# Nanobody variants against a Spirosomataceae HPt domain-containing protein

The target is an HPt domain-containing protein from Spirosomataceae, or possibly one domain of it.

Target sequence: MFEFNAHLDADYINEIYGGDLSIVQIMFNSFLEESIPVWNEIQDQINQKNFNEVGRLAHQIKPSFSMVGLTFLHPKMQAFESYAKANPEAGELNKLYQQIAVDVNHAKLVIEEDLKRMEDYL

Starting nanobody (VHH), numbered sequentially along the chain: QWQLVESGGGLVQAGGSLRLSCTASGFTSGIYLMGWYRQTAGNEREWVAFIFSSGRLYYADSVKGRFTISRDNAKNTVYLQMNSLKPEDTAVYYCAAIARNGGIRLHWGQGTPVTVSS

The predicted pose of the binder on its target:
């Protein structure tokens, strides 16, 4: 049986995908190729003080974390989205982004590693 | 109630083409991706191709270069253009979607049979 990194919510992943590792690989690739670029774009929009766009992008990306088993990030992204939409202070918004970015950067490495492990397992 | 309705299956000679369609309805929060699985007799379902609402595409190695998936987001419809068909492509083809219905889940339809004769 394939075992996900303990950083990932394996029970949630298995609930969503019914234990089908091939679709999990698709979702992990999508996270790296699509979701991470959206996350990075949020930083650019904060720097430009485009807070409406920050809120929109945060809303867009939020389910992507849960769908790859980063369920602990969903409430952090919800709080971030809510603040971005409520006339945020730019410095504080950036501080929140940087706090989440620590988790996202670690998660990216975890996802990359488990993706390779799934390829070897299959 | 949600539905995934497949069409376009049938009998075709090796080397021929078929185009499958799948229309989704009844999902409350929209559809994150749609695509196709297939199942040959005596085997588990295997994924074939998926397309995200963004348009990003994924193909199984066994169909890459021969099959093309596309999506009409306005109609929540996905198409699978199957060219250069081989007897090994004979299967029941299931439309699949990851979408919200109470929670985010993988959903699939009843299937459409495809037979490729030599």
């Amino acid at each position: 049986m394939f075992e996900f990194n303990a950083h990932l919510d394996a029970d949630y992943i298995n609930e969503i995908y019914g234990g089908d590792l091939s679709i999990v690989q698709i979702m992990f690739n999508s996270f790296l190729e699509e979701s991470i670029p959206v996350w990075n774009e949020i930083q650019d929009q904060i720097n430009q003080k485009n807070f409406n766009e920050v809120g929109r992008l945060a809303h867009q990306i939020k389910p992507s974390f849960s769908m790859v088993g980063l369920t602990f990030l969903h409430p952090k992204m919800q709080a971030f989205e809510s603040y971005a939409k409520a006339n945020p202070e730019a410095g504080e918004l950036n501080k929140l982004y940087q706090q989440i970015a620590v988790d996202v950067n670690h998660a990216k490495l975890v996802i990359e590693e488990d993706l390779k492990r799934m390829e070897d397992y299959l | 109630q949600w539905q995934l309705v497949e069409s376009g299956g049938g009998l075709v000679q090796a080397g021929g083409s078929l185009r499958l369609s799948c229309t989704a309805s009844g999902f409350t929060s929209g559809i994150y991706l749609m695509g196709w699985y297939r199942q040959t007799a005596g085997n588990e379902r295997e994924w074939v191709a998926f397309i995200f609402s963004s348009g990003r595409l994924y193909y199984a190695d066994s169909v890459k270069g021969r099959f093309t998936i596309s999506r009409d987001n306005a109609k929540n419809t996905v198409y699978l253009q199957m060219n250069s068909l081989k007897p090994e492509d004979t299967a029941v083809y299931y439309c699949a979607a990851i979408a919200r219905n109470g929670g985010i889940r993988l959903h699939w339809g009843q299937g459409t049979p495809v037979t490729v004769s030599s």

Every structure and every effect on binding described here is computed, and none is measured in an experiment.

## 1. S54→D and R105→F

The first step puts an acid in the binder's CDR2 and trades a CDR3 arginine for an aromatic ring. The starting design is the reference, meaning the best design so far. It cannot be placed reliably on the target, so its contacts are unknown.

Predicted binding is reduced. The variant's placement is also uncertain, leaving no structural explanation.

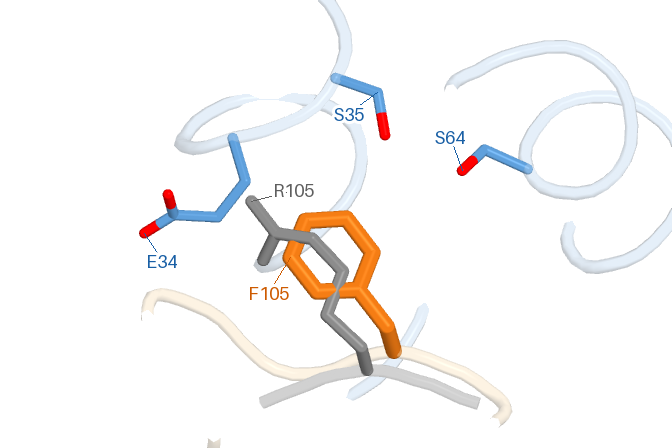
R105→F near target E34, S35 and S64, with the old binder laid onto the new pose, the old side chain gray, the new one orange and target residues blue. These views use one predicted model apiece and draw its polar contacts as dashes; the text counts only contacts that most of the models share.

## 2. R56→N and R105→I

Two binder arginines, in CDR2 and CDR3, give way to neutral side chains. The variant is a poorer predicted binder. Losing positive charge may matter against this acidic target, but without a dependable pose that is conjecture.

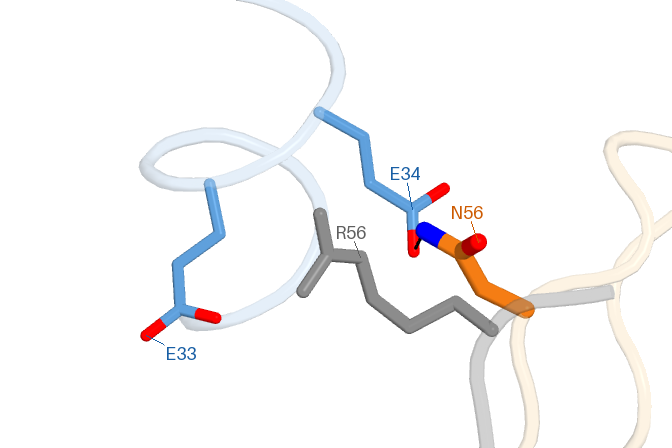
R56→N, shown with target E33 and E34.

## 3. Y32→F and L106→D

Binder Y32 in CDR1 loses its hydroxyl, while L106 in CDR3 becomes acidic. Together the replacements are expected to hurt. No trustworthy contacts emerge, and either change could be responsible.

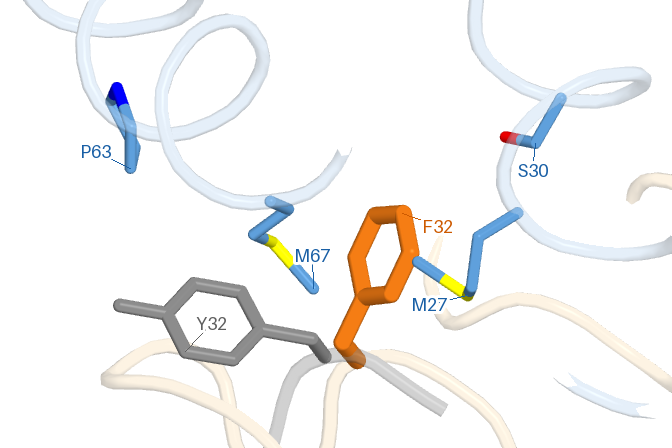
Y32→F, shown with target M27, S30, P63 and M67.

## 4. Y32→A

The same CDR1 tyrosine is now changed alone, cut back to a methyl group. This is predicted to weaken binding. The pose remains unresolved, but the result suggests that the larger side chain contributes something, either against the target or in shaping the loop.

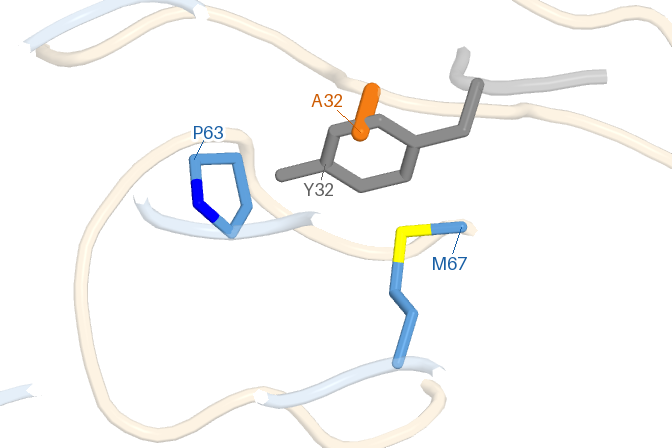
Y32→A, shown with target P63 and M67.

## 5. Y32→M and Y58→L

Binder tyrosines in CDR1 and CDR2 become nonaromatic hydrophobic residues. The variant is expected to be a weaker binder. Hydrophobicity alone may not substitute for a ring and hydroxyl at one or both sites, though there is no reliable pose to check.

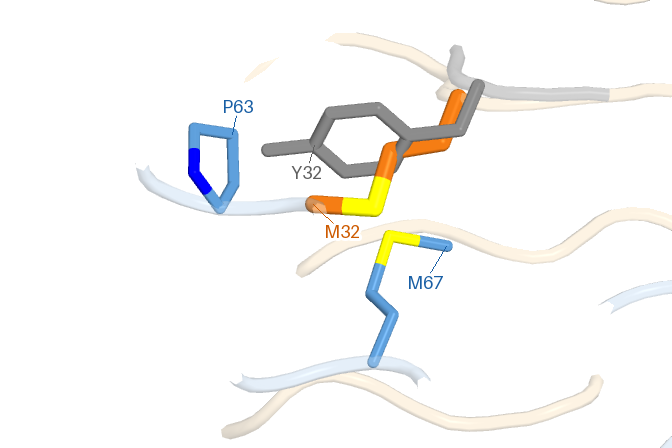
Y32→M, shown with target P63 and M67.

## 6. Y32→D

A short, negatively charged side chain takes the place of the binder's CDR1 tyrosine. Predicted binding is reduced, and the placement stays uncertain. Aspartate and alanine differ greatly in polarity, so the feature they both lack, a large ring, is a plausible common cause.

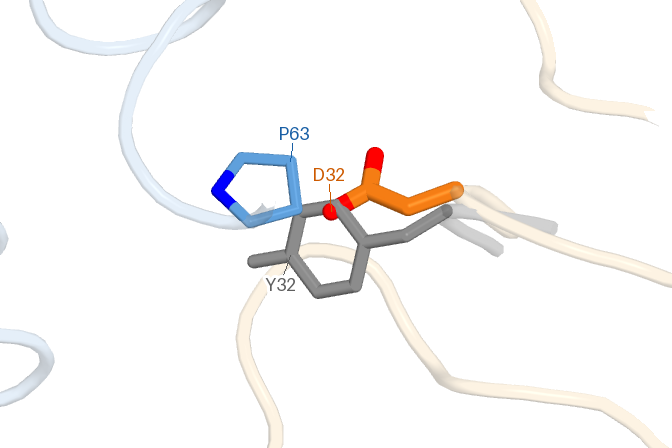
Y32→D near target P63, with the old binder laid onto the new pose.

## 7. L33→I and R56→Y

In the binder's CDR1, leucine becomes its isomer, which branches closer to the backbone. In CDR2, arginine becomes tyrosine. The pair gives a poorer predicted binder, with no dependable contacts to say why.

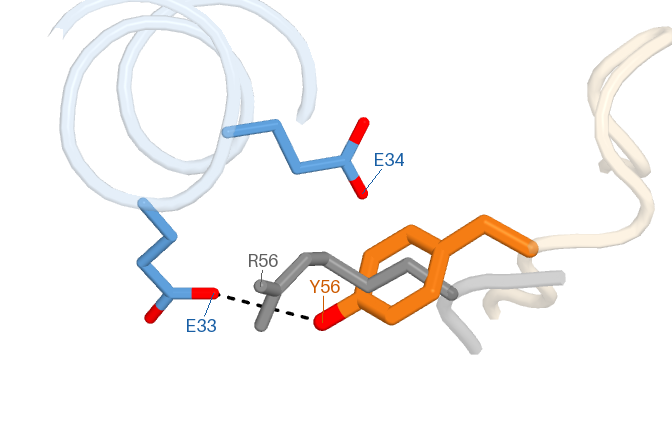
R56→Y, shown with target E33 and E34.

## 8. F50→Q and R56→N

Two polar amides replace an aromatic ring and a positive charge in the binder's CDR2. This is expected to hurt. The pose is again unsettled, so the cause is open, and the starting design remains the reference.

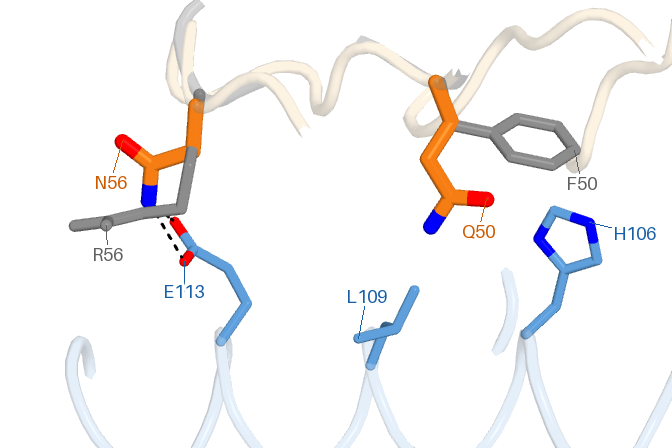
F50→Q and R56→N near target H106, L109 and E113, with the old binder laid onto the new pose.

## 9. F52→L

Binder F52 in CDR2, whose contacts are unknown, becomes a smaller residue that is still hydrophobic. Predicted binding is greatly improved.

The binder now takes a well-defined pose, in which L52 only grazes target I26, S30 and E34. With so little contact, the likely benefit is relief of crowding: the phenyl ring may have kept the surrounding surface from settling onto the target. F52→L is carried forward in the new reference.

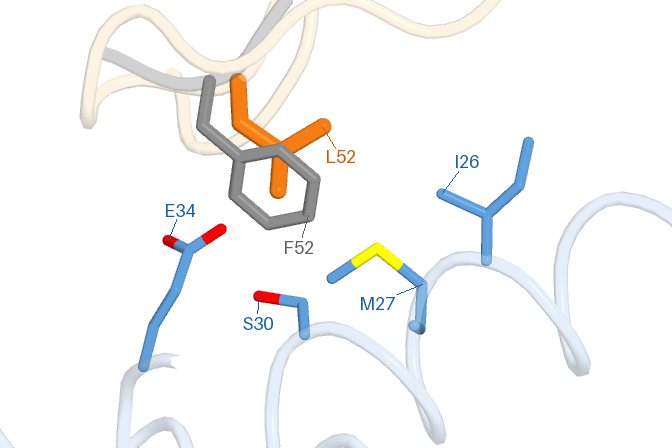
F52→L, shown with target I26, M27, S30 and E34.

## 10. I98→L and R100→D

Both replacements lie in CDR3. Binder I98 rests against target Y17, I23 and M27, while R100 has no consistent partner. The variant is expected to be a much stronger binder.

L98 contacts target Y17 and M27, and D100 finds no lasting contact. Elsewhere, binder Y58 gains a hydrogen bond to target N29, and binder I104 meets target I16. Leucine's shape may let the loop seat better, or the charge reversal may suit an acidic target from a distance. The step cannot separate these effects, and both replacements enter the reference.

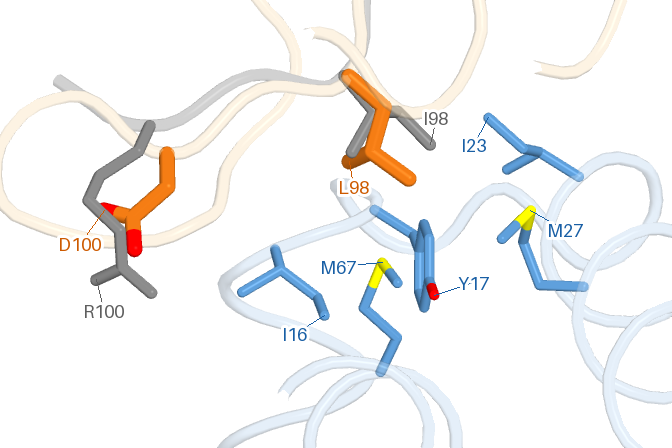
I98→L and R100→D, shown with target I16, Y17, I23, M27 and M67.

## 11. L33→M and R56→S

Binder L33, which touches target I23, becomes longer and more flexible. Binder R56, which lies against target E33, becomes small and neutral. Predicted binding is sharply reduced.

M33 still touches target I23, as binder Y37 now does, and S56 hydrogen-bonds to target E34. However, binder Y58 loses its bond to target N29, and binder L98 leaves target M27. The new contacts apparently cannot make up for disturbed packing, the loss of a positive charge beside two glutamates, or both.

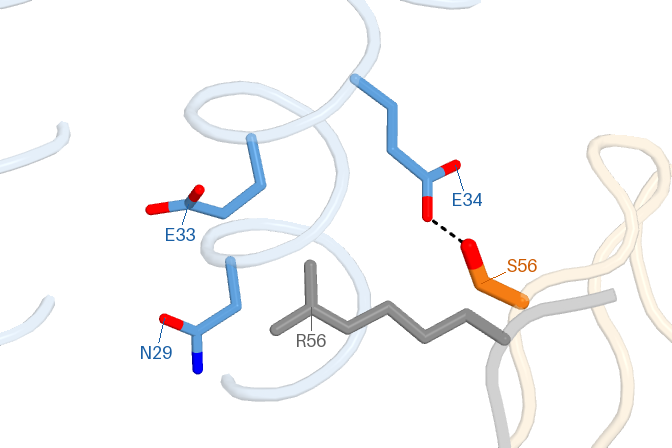
R56→S, shown with target N29, E33 and E34.

## 12. L106→E

Binder L106 in CDR3 nestles against target Y17 and I23 and forms a backbone-to-backbone hydrogen bond with target I16. Glutamate here is predicted to weaken binding greatly.

E106 keeps the contact with I23 but loses Y17 and the backbone bond. It also brings its negative charge close to target D20. Repulsion and the loss of hydrophobic packing probably both contribute.

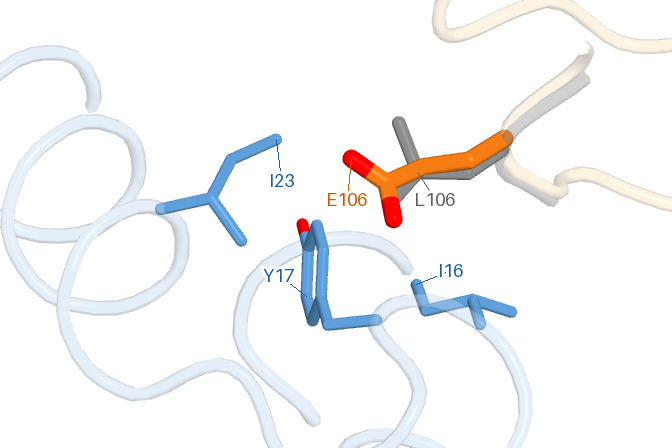
L106→E, shown with target I16, Y17 and I23.

## 13. Y58→I and L106→D

Binder Y58 lies on target I26 and hydrogen-bonds to N29, while binder L106 engages target I16, Y17 and I23. Replacing them with isoleucine and aspartate gives a far poorer predicted binder.

The variant can no longer be placed reliably. An acid at 106 may repeat the trouble of step 12, although the loss of the tyrosine could add to it.

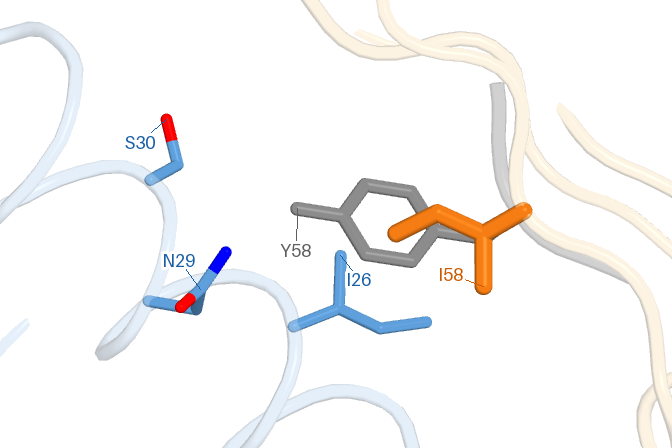
Y58→I near target I26, N29 and S30, with the variant laid onto the reference's pose.

## 14. Y32→M and L98→W

In the reference, binder Y32 covers target P63 and M67, and binder L98 touches target Y17 and M27. Removing the first ring while adding a bulky indole in CDR3 is expected to hurt considerably.

M32 contacts target P63 and S64. W98 reaches target Y17, I23 and M67 and hydrogen-bonds to the backbone of I16. Binder W47 also gains target I23, and the backbone of binder I104 bonds to target Y12. Yet binder L33, Y37 and F50 lose their packing against target I23, D20 and I26, respectively. Such widespread rearrangement suggests a shifted, less complementary fit despite the new bonds.

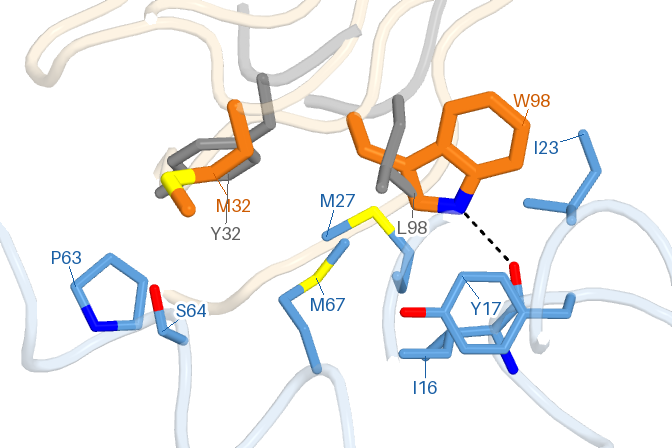
L98→W and Y32→M, shown with target I16, Y17, I23, M27, P63, S64 and M67.

## 15. Y32→M and L33→I

This step changes neighbours in the binder's CDR1: Y32, which sits on target P63 and M67, and L33, which meets target I23. Predicted binding is greatly reduced, and the pose becomes uncertain. Both new residues are hydrophobic, so side-chain shape probably matters in this loop.

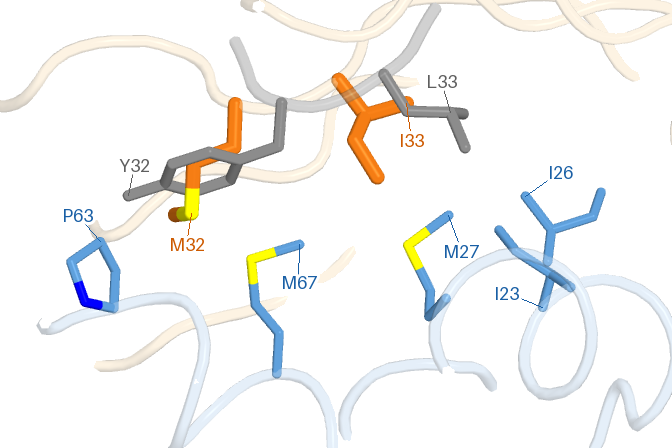
L33→I and Y32→M, shown with target I23, I26, M27, P63 and M67.

## 16. F50→L

Binder F50 in CDR2 presses against target I23 and I26. With leucine in its place, predicted binding is essentially unchanged, and the reference keeps F50.

L50 only brushes target I26. Binder Y37 and R56 stop packing against target D20 and E33, respectively, and binder Y58 loses its bond to target N29. The contacts do not explain this tolerance, a reminder that a modelled contact need not be essential.

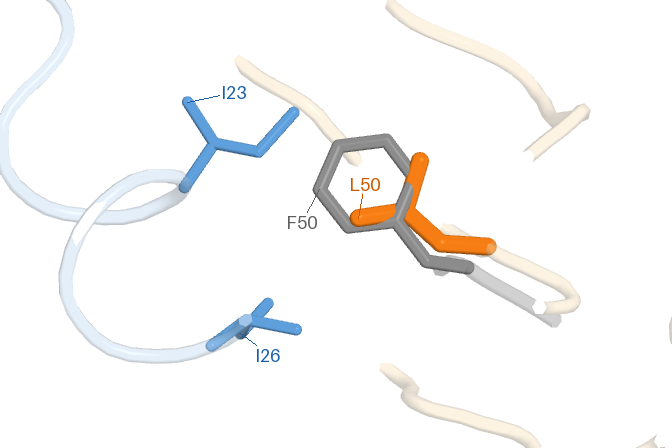
F50→L, shown with target I23 and I26.

## 17. L33→I and I104→M

Binder L33 touches target I23, and binder I104 in CDR3 spans target I16 and M67. Both replacements preserve hydrophobicity but alter branching. The variant is expected to be a much weaker binder.

I33 contacts target I23 and M27, and M104 keeps both partners. The bond from binder Y58 to target N29 disappears, but step 16 tolerates that loss, so the contacts offer no clear explanation.

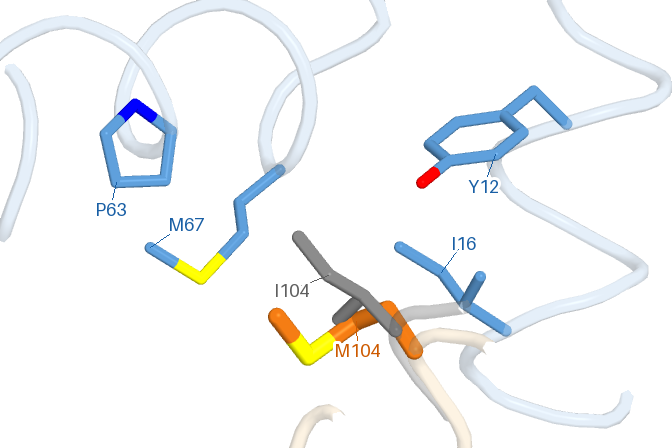
I104→M, shown with target Y12, I16, P63 and M67.

## 18. Y32→T and S54→N

Binder Y32, on target P63 and M67, shrinks to threonine. Binder S54, hydrogen-bonded to target E34, grows to asparagine. The combination is predicted to weaken binding substantially.

T32 retains only M67, and N54 scarcely contacts E34. Binder R56 and I104 lose their packing against target E33 and I16, and binder Y58 loses its bond to target N29. Threonine is probably too small to cover the tyrosine's patch, and asparagine may fit poorly where a short hydroxyl bonds, but their shares are unknown.

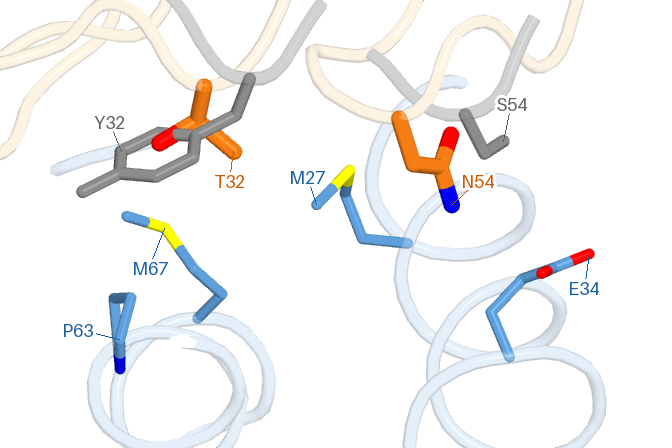
Y32→T and S54→N, shown with target M27, E34, P63 and M67.

## 19. S29→G and R105→L

Binder S29 in CDR1 has no persistent target contact, and binder R105 in CDR3 only skims target I16. With glycine and leucine, the variant is a better predicted binder.

L105 now packs against target I16, while binder I104 gives up that contact. G29 has no steady partner. Leucine plausibly suits this nonpolar spot better than arginine does, though glycine could also help through loop conformation. Both replacements are carried forward.

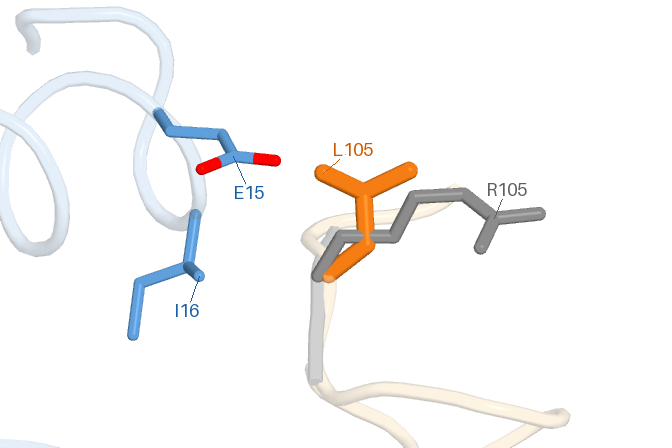
R105→L, shown with target E15 and I16.

## The resulting design and what the target wants

The best design overall comes from step 19. It carries S29→G, F52→L, I98→L, R100→D and R105→L, and is a far better predicted binder than the start, with a confidently modelled interface.

Final sequence: QWQLVESGGGLVQAGGSLRLSCTASGFTGGIYLMGWYRQTAGNEREWVAFILSSGRLYYADSVKGRFTISRDNAKNTVYLQMNSLKPEDTAVYYCAALADNGGILLHWGQGTPVTVSS

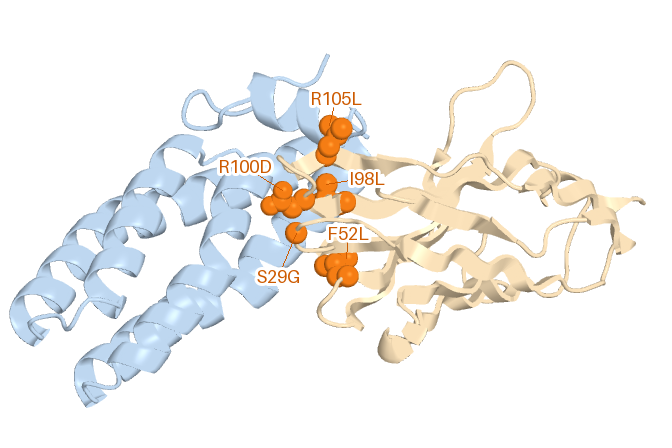
The whole final complex, with the target pale blue, the binder pale orange and side chains that differ from the start as orange spheres.

The predictions favor medium-sized aliphatic side chains in CDR3 against the target's hydrophobic helical surface. Binder L98 covers target Y17, M27 and M67, while binder I104 and L105 meet target M67 and I16, respectively. Binder L106 rests on target I23 and pairs its backbone with that of I16.

Around this patch, they favor keeping binder Y32 on target P63 and M67, and binder L33 on target I23, although L33 is only ever changed alongside another residue. The binder's framework W47 lies on target S22 and I26, and its F50 on target I23 and I26. Leucine is tolerated at binder position 50 and strongly preferred to phenylalanine at 52.

Polar partners complete the modelled interface. Binder Y37 in the framework, S54 and Y58 hydrogen-bond to target D20, E34 and N29, respectively, and binder R56 forms a salt bridge with E34. This suggests retaining hydroxyl-bearing side chains at the first three positions and a positive charge at 56.

The clearest things to avoid in the binder, each isolated by a single replacement, are phenylalanine at 52, glutamate at 106, and alanine or aspartate at 32. Paired replacements also caution against tryptophan at 98, isoleucine or methionine at 33, and removing R56 or Y58. Overall, the predictions favor hydrophobic side chains that fit without crowding, bordered by polar groups that complement the target's acids.